How does a nanobody grip a patch where greasy side chains on β-strands lie among polar groups and loops? Burying hydrocarbon is favorable, but any polar group buried with it needs a partner. The target here is a DUF1934 domain-containing protein from Bacillus thermotolerans. Every structure and outcome below is a model's prediction, untested by experiment.

Target: MMLSGKFYEQGQLYVLEYEERQEEGSIHTTIEFSKDRAAISRSGAVNINLPFHREEALGGAFTTPQGSVPITTETKKLSHSHTYGESTLKGTFQIDYSLHVQEQTVGKYSLEIQFNEK

Starting nanobody: QVQLQESGGGLVQAGGSLRLTCALSERTGITLALGWFRQPPGKEREFVASLFLNDGKIHYTDSVKGRFTISRDNAENTLYLQMNSLKTEDTAVYYCAALILRRGRDASFEIYWGQGTQVTVSS

The two are predicted to dock like this:
């Protein structure tokens, strides 16, 4: 899948932003990352905030107007790189993780994004 | 694919009771929350009740507190809404909804809706 988005720096974090269209409307995704950390935030019909650390489990949540469900993230792999060439930005972001609710694994996921400036 | 089918609607006099049933078929993920919404004539769909499966918390909109009870039967994969002391303003199409965490390459949280069942409360 190819999407248009943004890549920029904010403090000591790198940020990827993009939108995806689904049946219930657009989902806006923000991925922040640094050496040992990342965060995935999505906003749409439900909102989700997933923090990640290379070596420790962290607490996130998904949120509806009627309430929030705490989620624990466990990072299995976090890998990212990017280069600023004279003419193009090019990079990758990859994260393998599991989600836990009340200490039970509810899903295992692998996200890979290749991004470039044209 | 998650499919939701409501039943139990109908015509009832004010002060009466109805029990709505929502059957969930085919699960392709983890159900995180279940709920009921309604759409009164000429109005937007509005929240009625929800049940969060992670901790069992139940929420109601103020206008139905004490009159409506949400519950489920996990063995039959069925969600219920017991509606007592019905009022004419409860007239609406009632929808069940499920919040699903789908399996896949990336975490996906989706809301699935039923087709709706008409509840009409006459004075």
């Amino acid at each position: 899948m190819m999407l248009s988005g943004k890549f920029y720096e904010q403090g000591q974090l790198y940020v990827l932003e993009y939108e995806e269209r689904q049946e219930e409307g657009s989902i806006h995704t923000t991925i922040e990352f640094s050496k040992d950390r990342a965060a995935i935030s999505r906003s749409g019909a439900v909102n989700i905030n997933l923090p990640f650390h290379r070596e420790e489990a962290l607490g996130g949540a998904f949120t509806t107007p009627q309430g929030s469900v705490p989620i624990t993230t466990e990072t299995k792999k976090l890998s990212h790189s990017h280069t600023y060439g004279e003419s193009t930005l090019k990079g990758t972001f990859q994260i393998d993780y599991s989600l836990h609710v009340q200490e039970q694994t509810v899903g295992k996921y692998s996200l890979e994004i290749q991004f470039n400036e044209k | 694919q998650v499919q939701l089918q409501e039943s139990g609607g109908g015509l009832v006099q004010a002060g009466g009771s109805l029990r709505l049933t929502c059957a969930l078929s085919e699960r392709t993920g983890i159900t995180l929350a279940l709920g009921w919404f309604r759409q009164p004539p000429g109005k937007e769909r509005e929240f009625v009740a929800s049940l969060f499966l992670n901790d069992g918390k139940i929420h109601y909109t103020d206008s139905v507190k004490g009159r409506f009870t949400i519950s489920r039967d996990n063995a039959e994969n069925t969600l219920y809404l017991q509606m007592n002391s019905l009022k004419t303003e409860d007239t609406a199409v009632y929808y069940c909804a499920a919040l699903i965490l789908r399996r896949g390459r990336d975490a996906s949280f989706e809301i699935y809706w039923g087709q709706g069942t008409q509840v009409t409360v006459s004075s």

Numbering runs sequentially along each chain rather than by an antibody scheme. Substitutions are always in the binder, and the residues they touch are the target's. Each mutant is built on and compared with the incumbent, the best design so far.

In CDR3, Leu99 rests against target Phe62 and Ile111 against Val46. If we introduce L99S + I111G, should we expect improvement?

Result: No, expect a decline. The mutant has no reliable pose, plausibly because two hydrophobic contacts are stripped away at once.

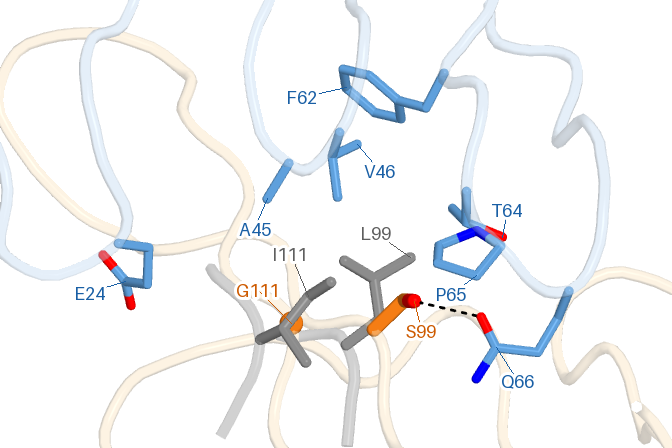
L99S + I111G near target Val46 and Phe62, with old side chains gray, new ones orange and target residues blue. In every panel, a dashed line is a polar contact in that particular model; the text counts only contacts that most of the models share.

Phe52 in CDR2 covers target Gln66 and Val69, while Arg103 grazes Tyr109. Is the binder improved by F52N + R103Y?

Result: It appears not; predicted binding worsens. No trustworthy pose emerges. Losing the broad ring at 52 is a likely cause, though neither change is tested alone.

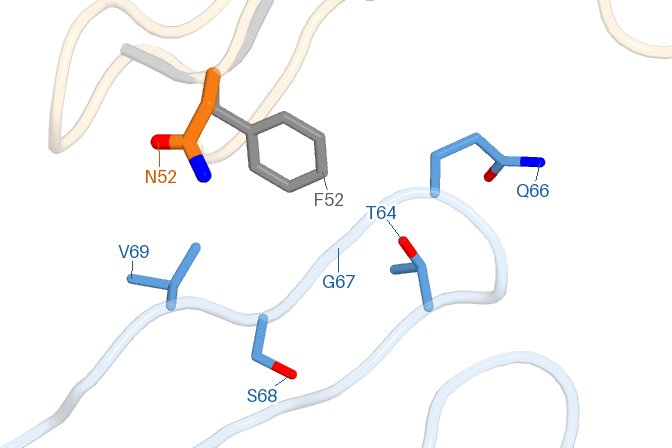
F52N beside target Gln66 and Val69, with the mutant overlaid on the earlier pose.

Gly104 brushes target Lys108 and Tyr109. Ala107 touches Tyr109 and hydrogen-bonds through its backbone to Arg42. Would G104Y + A107T be expected to raise or lower binding?

Result: Neither, most likely. Tyr104 remains peripheral. Thr107 gains Leu50 and hydrogen bonds to Tyr97 but leaves Tyr109, and binder Phe109 loses Ile71, so gains and losses may cancel.

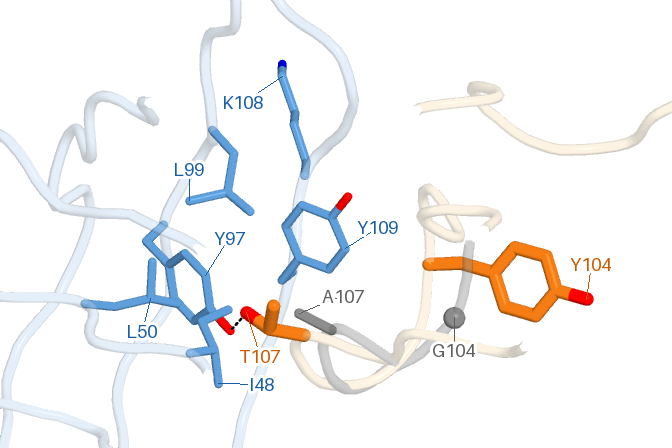
G104Y + A107T near target Leu50, Tyr97 and Tyr109.

Arg103 hardly meets the target, whereas Asp106 forms a salt bridge with Arg42 and touches Leu111. Does R103S + D106G reduce binding?

Result: Yes, in the prediction, and the pose becomes uncertain. Glycine removes the acid and may also loosen CDR3.

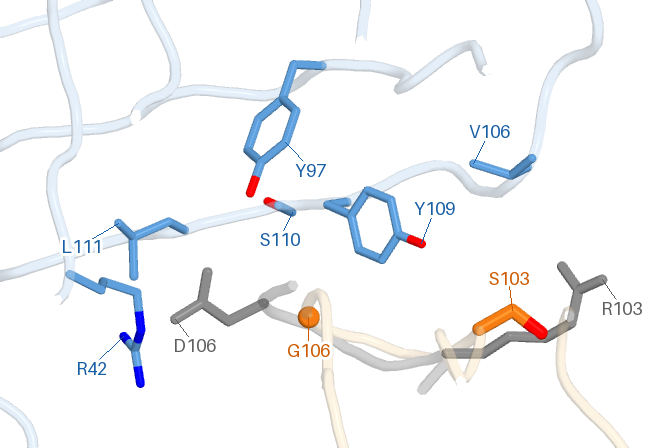
R103S + D106G near target Arg42, Tyr109 and Leu111.

Leu99 contacts target Phe62, and Asp106 pairs with Arg42. Is binding preserved in L99K + D106Y?

Result: No, it is predicted to fall, with no dependable pose. Lysine may put a charge against hydrophobic surface, and tyrosine brings bulk in place of an acid.

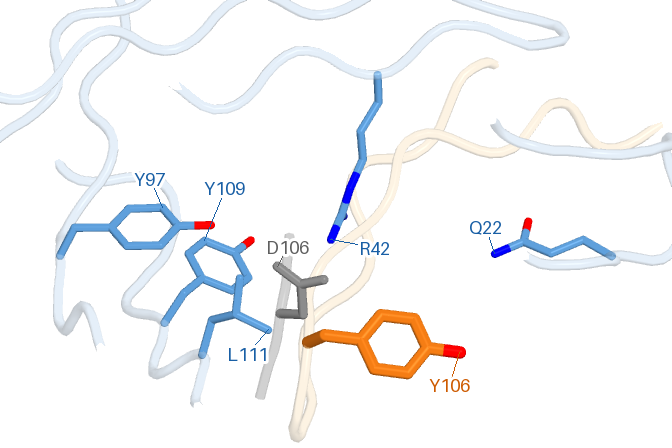
D106Y near target Arg42 and Leu111, with the mutant overlaid on the earlier pose.

Ile30 in CDR1 touches target Val106, and Ile58 in CDR2 has no steady partner. What does I30Y + I58R do to affinity?

Result: It raises predicted affinity greatly, and this mutant becomes the incumbent. Tyr30 still meets Val106, and Arg58 has no steady contact. Binder Leu101 gains Phe62, but Leu99, Phe109 and Ile111 each lose a contact. These shifts do not explain so large a gain.

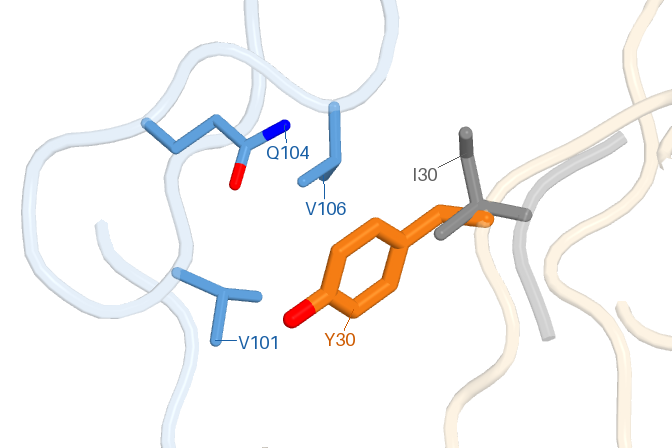
I30Y beside target Val101, Gln104 and Val106.

Asn54 touches target Val69 and makes a backbone hydrogen bond to Gln102. Leu99 now only skims Val46 and Thr64. Should we expect N54H + L99Y to improve the binder?

Result: Yes, improvement is expected, and both are carried forward. His54 keeps its predecessor's contacts and adds packing against Val101 and Gln102, while Tyr99 settles on Val46. Each ring probably covers surface that the smaller residue could not.

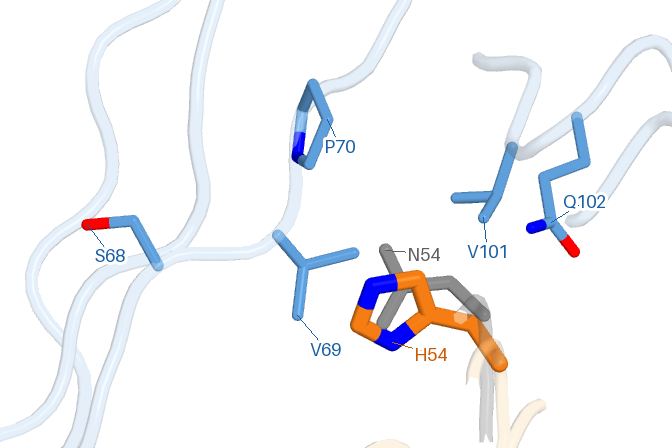
N54H among target Val69, Val101 and Gln102.

His59 lies against target Gln66 and hydrogen-bonds to its backbone. Leu101 contacts Phe62, Val106 and Tyr109. Is the binder improved by H59Y + L101F?

Result: It appears not; modelled binding worsens. Tyr59 loses the hydrogen bond, and Phe101 keeps Phe62 but trades Val106 and Tyr109 for Ile48 and Ile71. Binder Leu32 also loses Val69. The larger rings may disturb the fit.

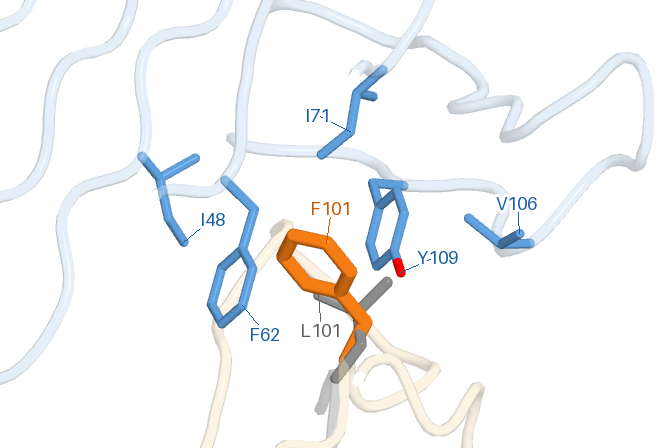
L101F among target Ile48, Phe62, Ile71 and Tyr109.

His59 still holds target Gln66. Asp106 pairs with Arg42 but also sits near the like-charged Glu20. Would H59S + D106E be expected to raise or lower binding?

Result: Raise it, most likely, making this the incumbent. Ser59 only grazes Gln66, and Glu106 leaves both the salt bridge and the repulsion behind. Binder Ser50, Phe52 and Ile111 gain contacts with Gln66, Ser68 and Val46, respectively. Better seating may outweigh the lost polar bonds, which evidently are not essential.

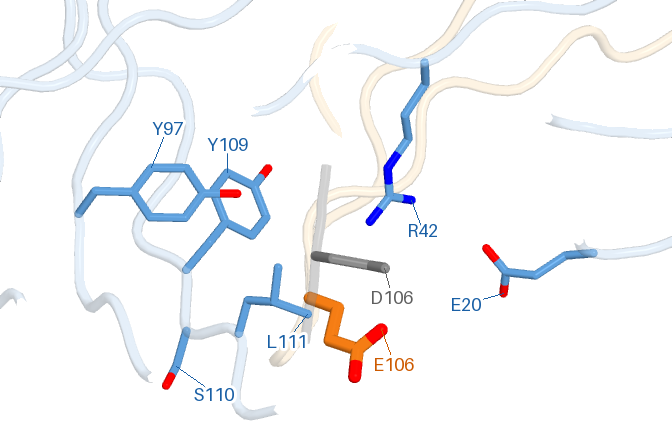
D106E near target Glu20, Arg42 and Leu111.

Ser50 touches target Gln66, and Ala107 touches Tyr109. Does S50T + A107L reduce binding?

Result: Yes, a reduction is predicted. Thr50 keeps Gln66 and Leu107 adds Ile48, but binder Phe109 shifts from Ile71 to Val46, which Ile111 loses. Leucine may crowd its neighbors.

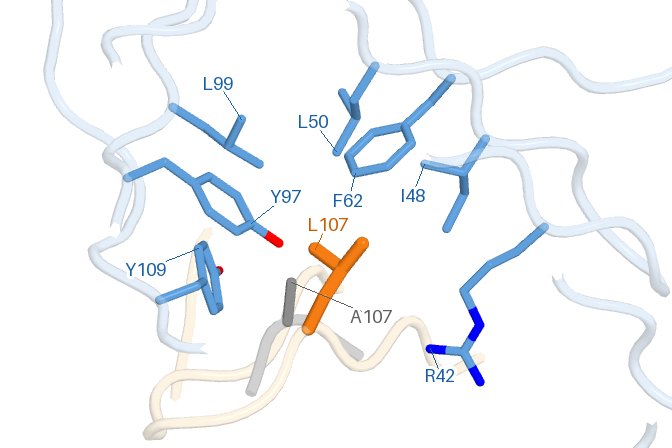
A107L near target Ile48 and Tyr109.

Tyr30 now spans target Val101 and Val106, and binder Phe109 sits against Ile48, Phe62 and Ile71. Is binding preserved in Y30N + F109I?

Result: No, predicted binding drops sharply. Asn30 scarcely reaches Val106, and Ile109 exchanges Ile71 for Val46. Both hydrophobic patches probably lose cover, and a new salt bridge from Glu106 to Arg42 does not compensate.

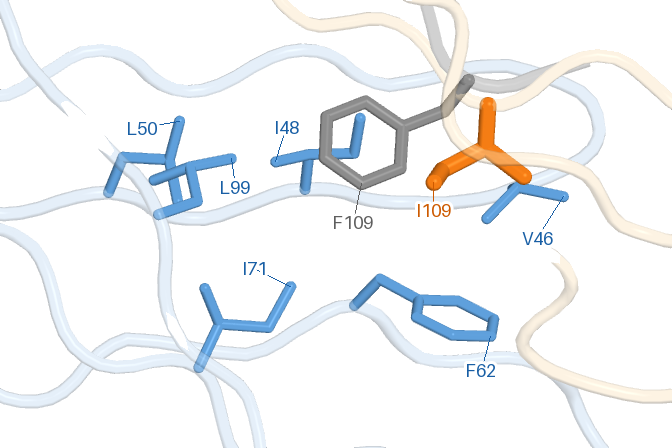
F109I among target Val46, Ile48, Phe62 and Ile71.

Leu101 leans on target Tyr109, while binder Phe109 contacts Ile48, Phe62 and Ile71. What does L101P + F109L do to affinity?

Result: It greatly reduces predicted affinity. Pro101 moves to Phe62 and Val106, and Leu109 touches only Val46 and Phe62. Proline may distort CDR3, and leucine seems unable to fill in for the ring.

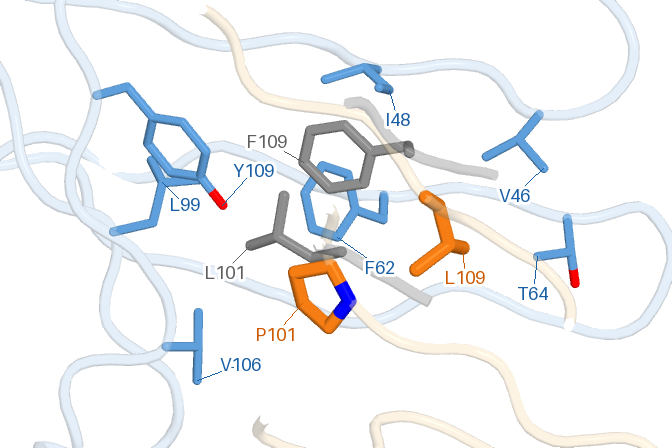
L101P + F109L near target Val46, Phe62 and Val106.

Phe52 lies along target Gln66 through Val69. His54 contacts Val69, Pro70 and Gln102. If we introduce F52L + H54Q, should we expect improvement?

Result: No, expect a decline. Leu52 retains only Gly67, and Gln54 touches only Val101, losing the backbone hydrogen bond. Flat rings appear to suit this stretch better than flexible chains.

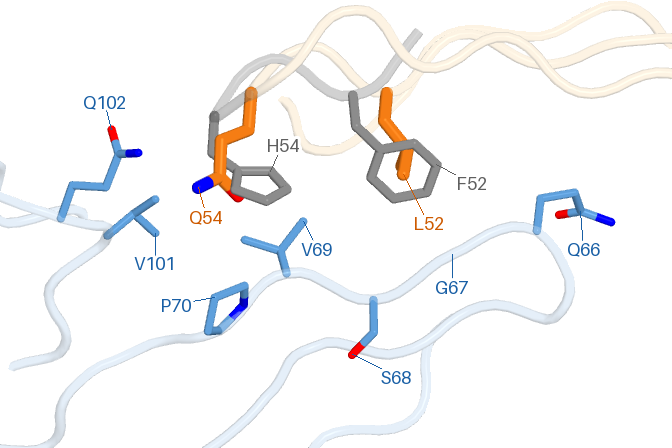
F52L + H54Q along target Gly67, Val69, Val101 and Gln102.

Tyr30 covers target Val101 and Val106, and Leu101 touches Tyr109. Is the binder improved by Y30F + L101V?

Result: It appears not; predicted binding is far worse. The nanobody docks differently, with Phe30 against Val46 and Thr64 through Gln66, and binder Val101 against Gln66 and Val69. The contacts do not reveal why such modest changes move it.

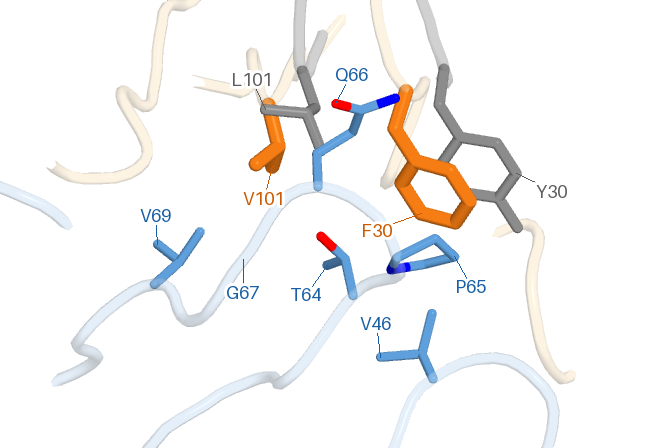
Y30F + L101V near target Val46, Gln66 and Val69, with the old binder overlaid on the new pose.

Leu101 contacts target Tyr109, while Gly104 skims Lys108 and Tyr109. Would L101F + G104T be expected to raise or lower binding?

Result: Lower it substantially, most likely. Thr104 stays peripheral. Phe101 again abandons Tyr109 and reaches Ile48 and Ile71, while binder Phe109 loses Ile71. The two rings may compete for one patch.

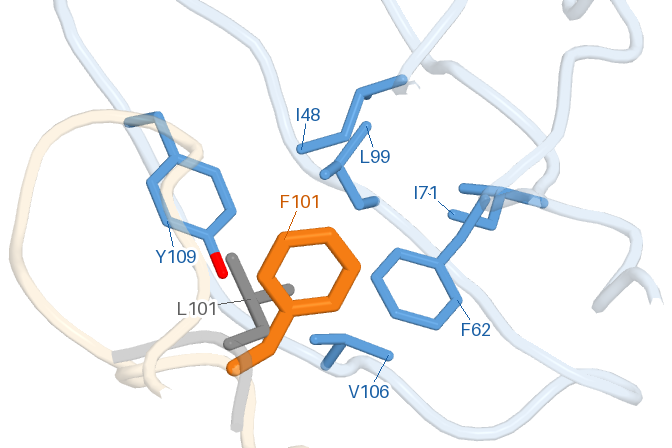
L101F near target Ile48, Ile71, Val106 and Tyr109.

Ser50 rests on target Gln66, which Ser59 only brushes. Does S50T + S59G reduce binding?

Result: No, predicted binding holds, and the incumbent stays. Thr50 keeps Gln66, and Gly59 has no steady contact. Threonine's tolerance here suggests that A107L caused the earlier decline of S50T + A107L.

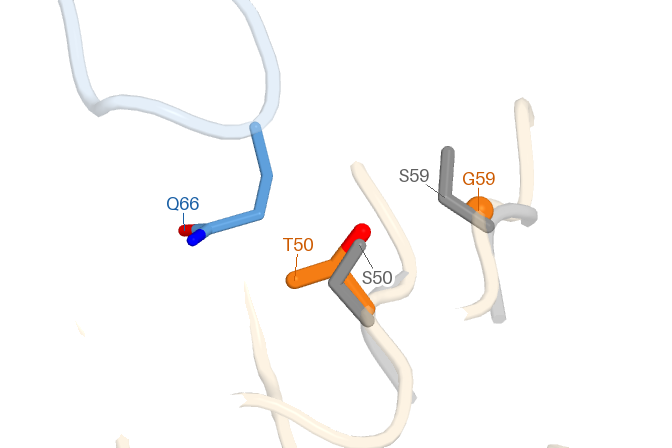
S50T + S59G beside target Gln66.

The best design overall carries I30Y + N54H + I58R + H59S + L99Y + D106E. It is predicted to bind far better than the starting nanobody, with a confidently modelled interface.

Final nanobody: QVQLQESGGGLVQAGGSLRLTCALSERTGYTLALGWFRQPPGKEREFVASLFLHDGKRSYTDSVKGRFTISRDNAENTLYLQMNSLKTEDTAVYYCAAYILRRGREASFEIYWGQGTQVTVSS

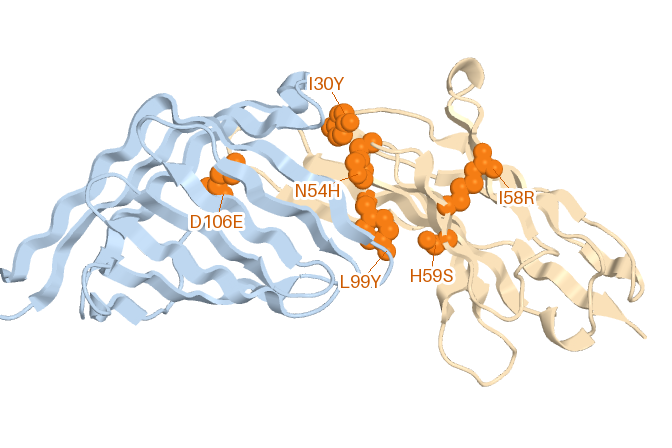
The final complex, with the target pale blue, the binder pale orange and changed side chains as orange spheres.

What does this target want? The predictions favor well-fitted rings over its hydrophobic surface: binder Phe109 on Ile48, Phe62 and Ile71; Tyr99 on Val46, Phe62 and Thr64; and Tyr30 on Val101 and Val106. In CDR2, they favor Phe52 along target Gln66 through Val69, with His54 reaching Pro70 and Gln102. Leucine is preferred at binder position 101, beside backbone hydrogen bonds from Arg102 and Arg105 to target Tyr109 and Ser110. Small residues suit positions 50, 59 and 107, and glutamate suits 106 even without a salt bridge.

The predictions argue against shrinking the rings, placing serine or lysine at 99, and crowding positions 101 or 107. Because every mutant carries two substitutions, these preferences for individual positions remain inferences.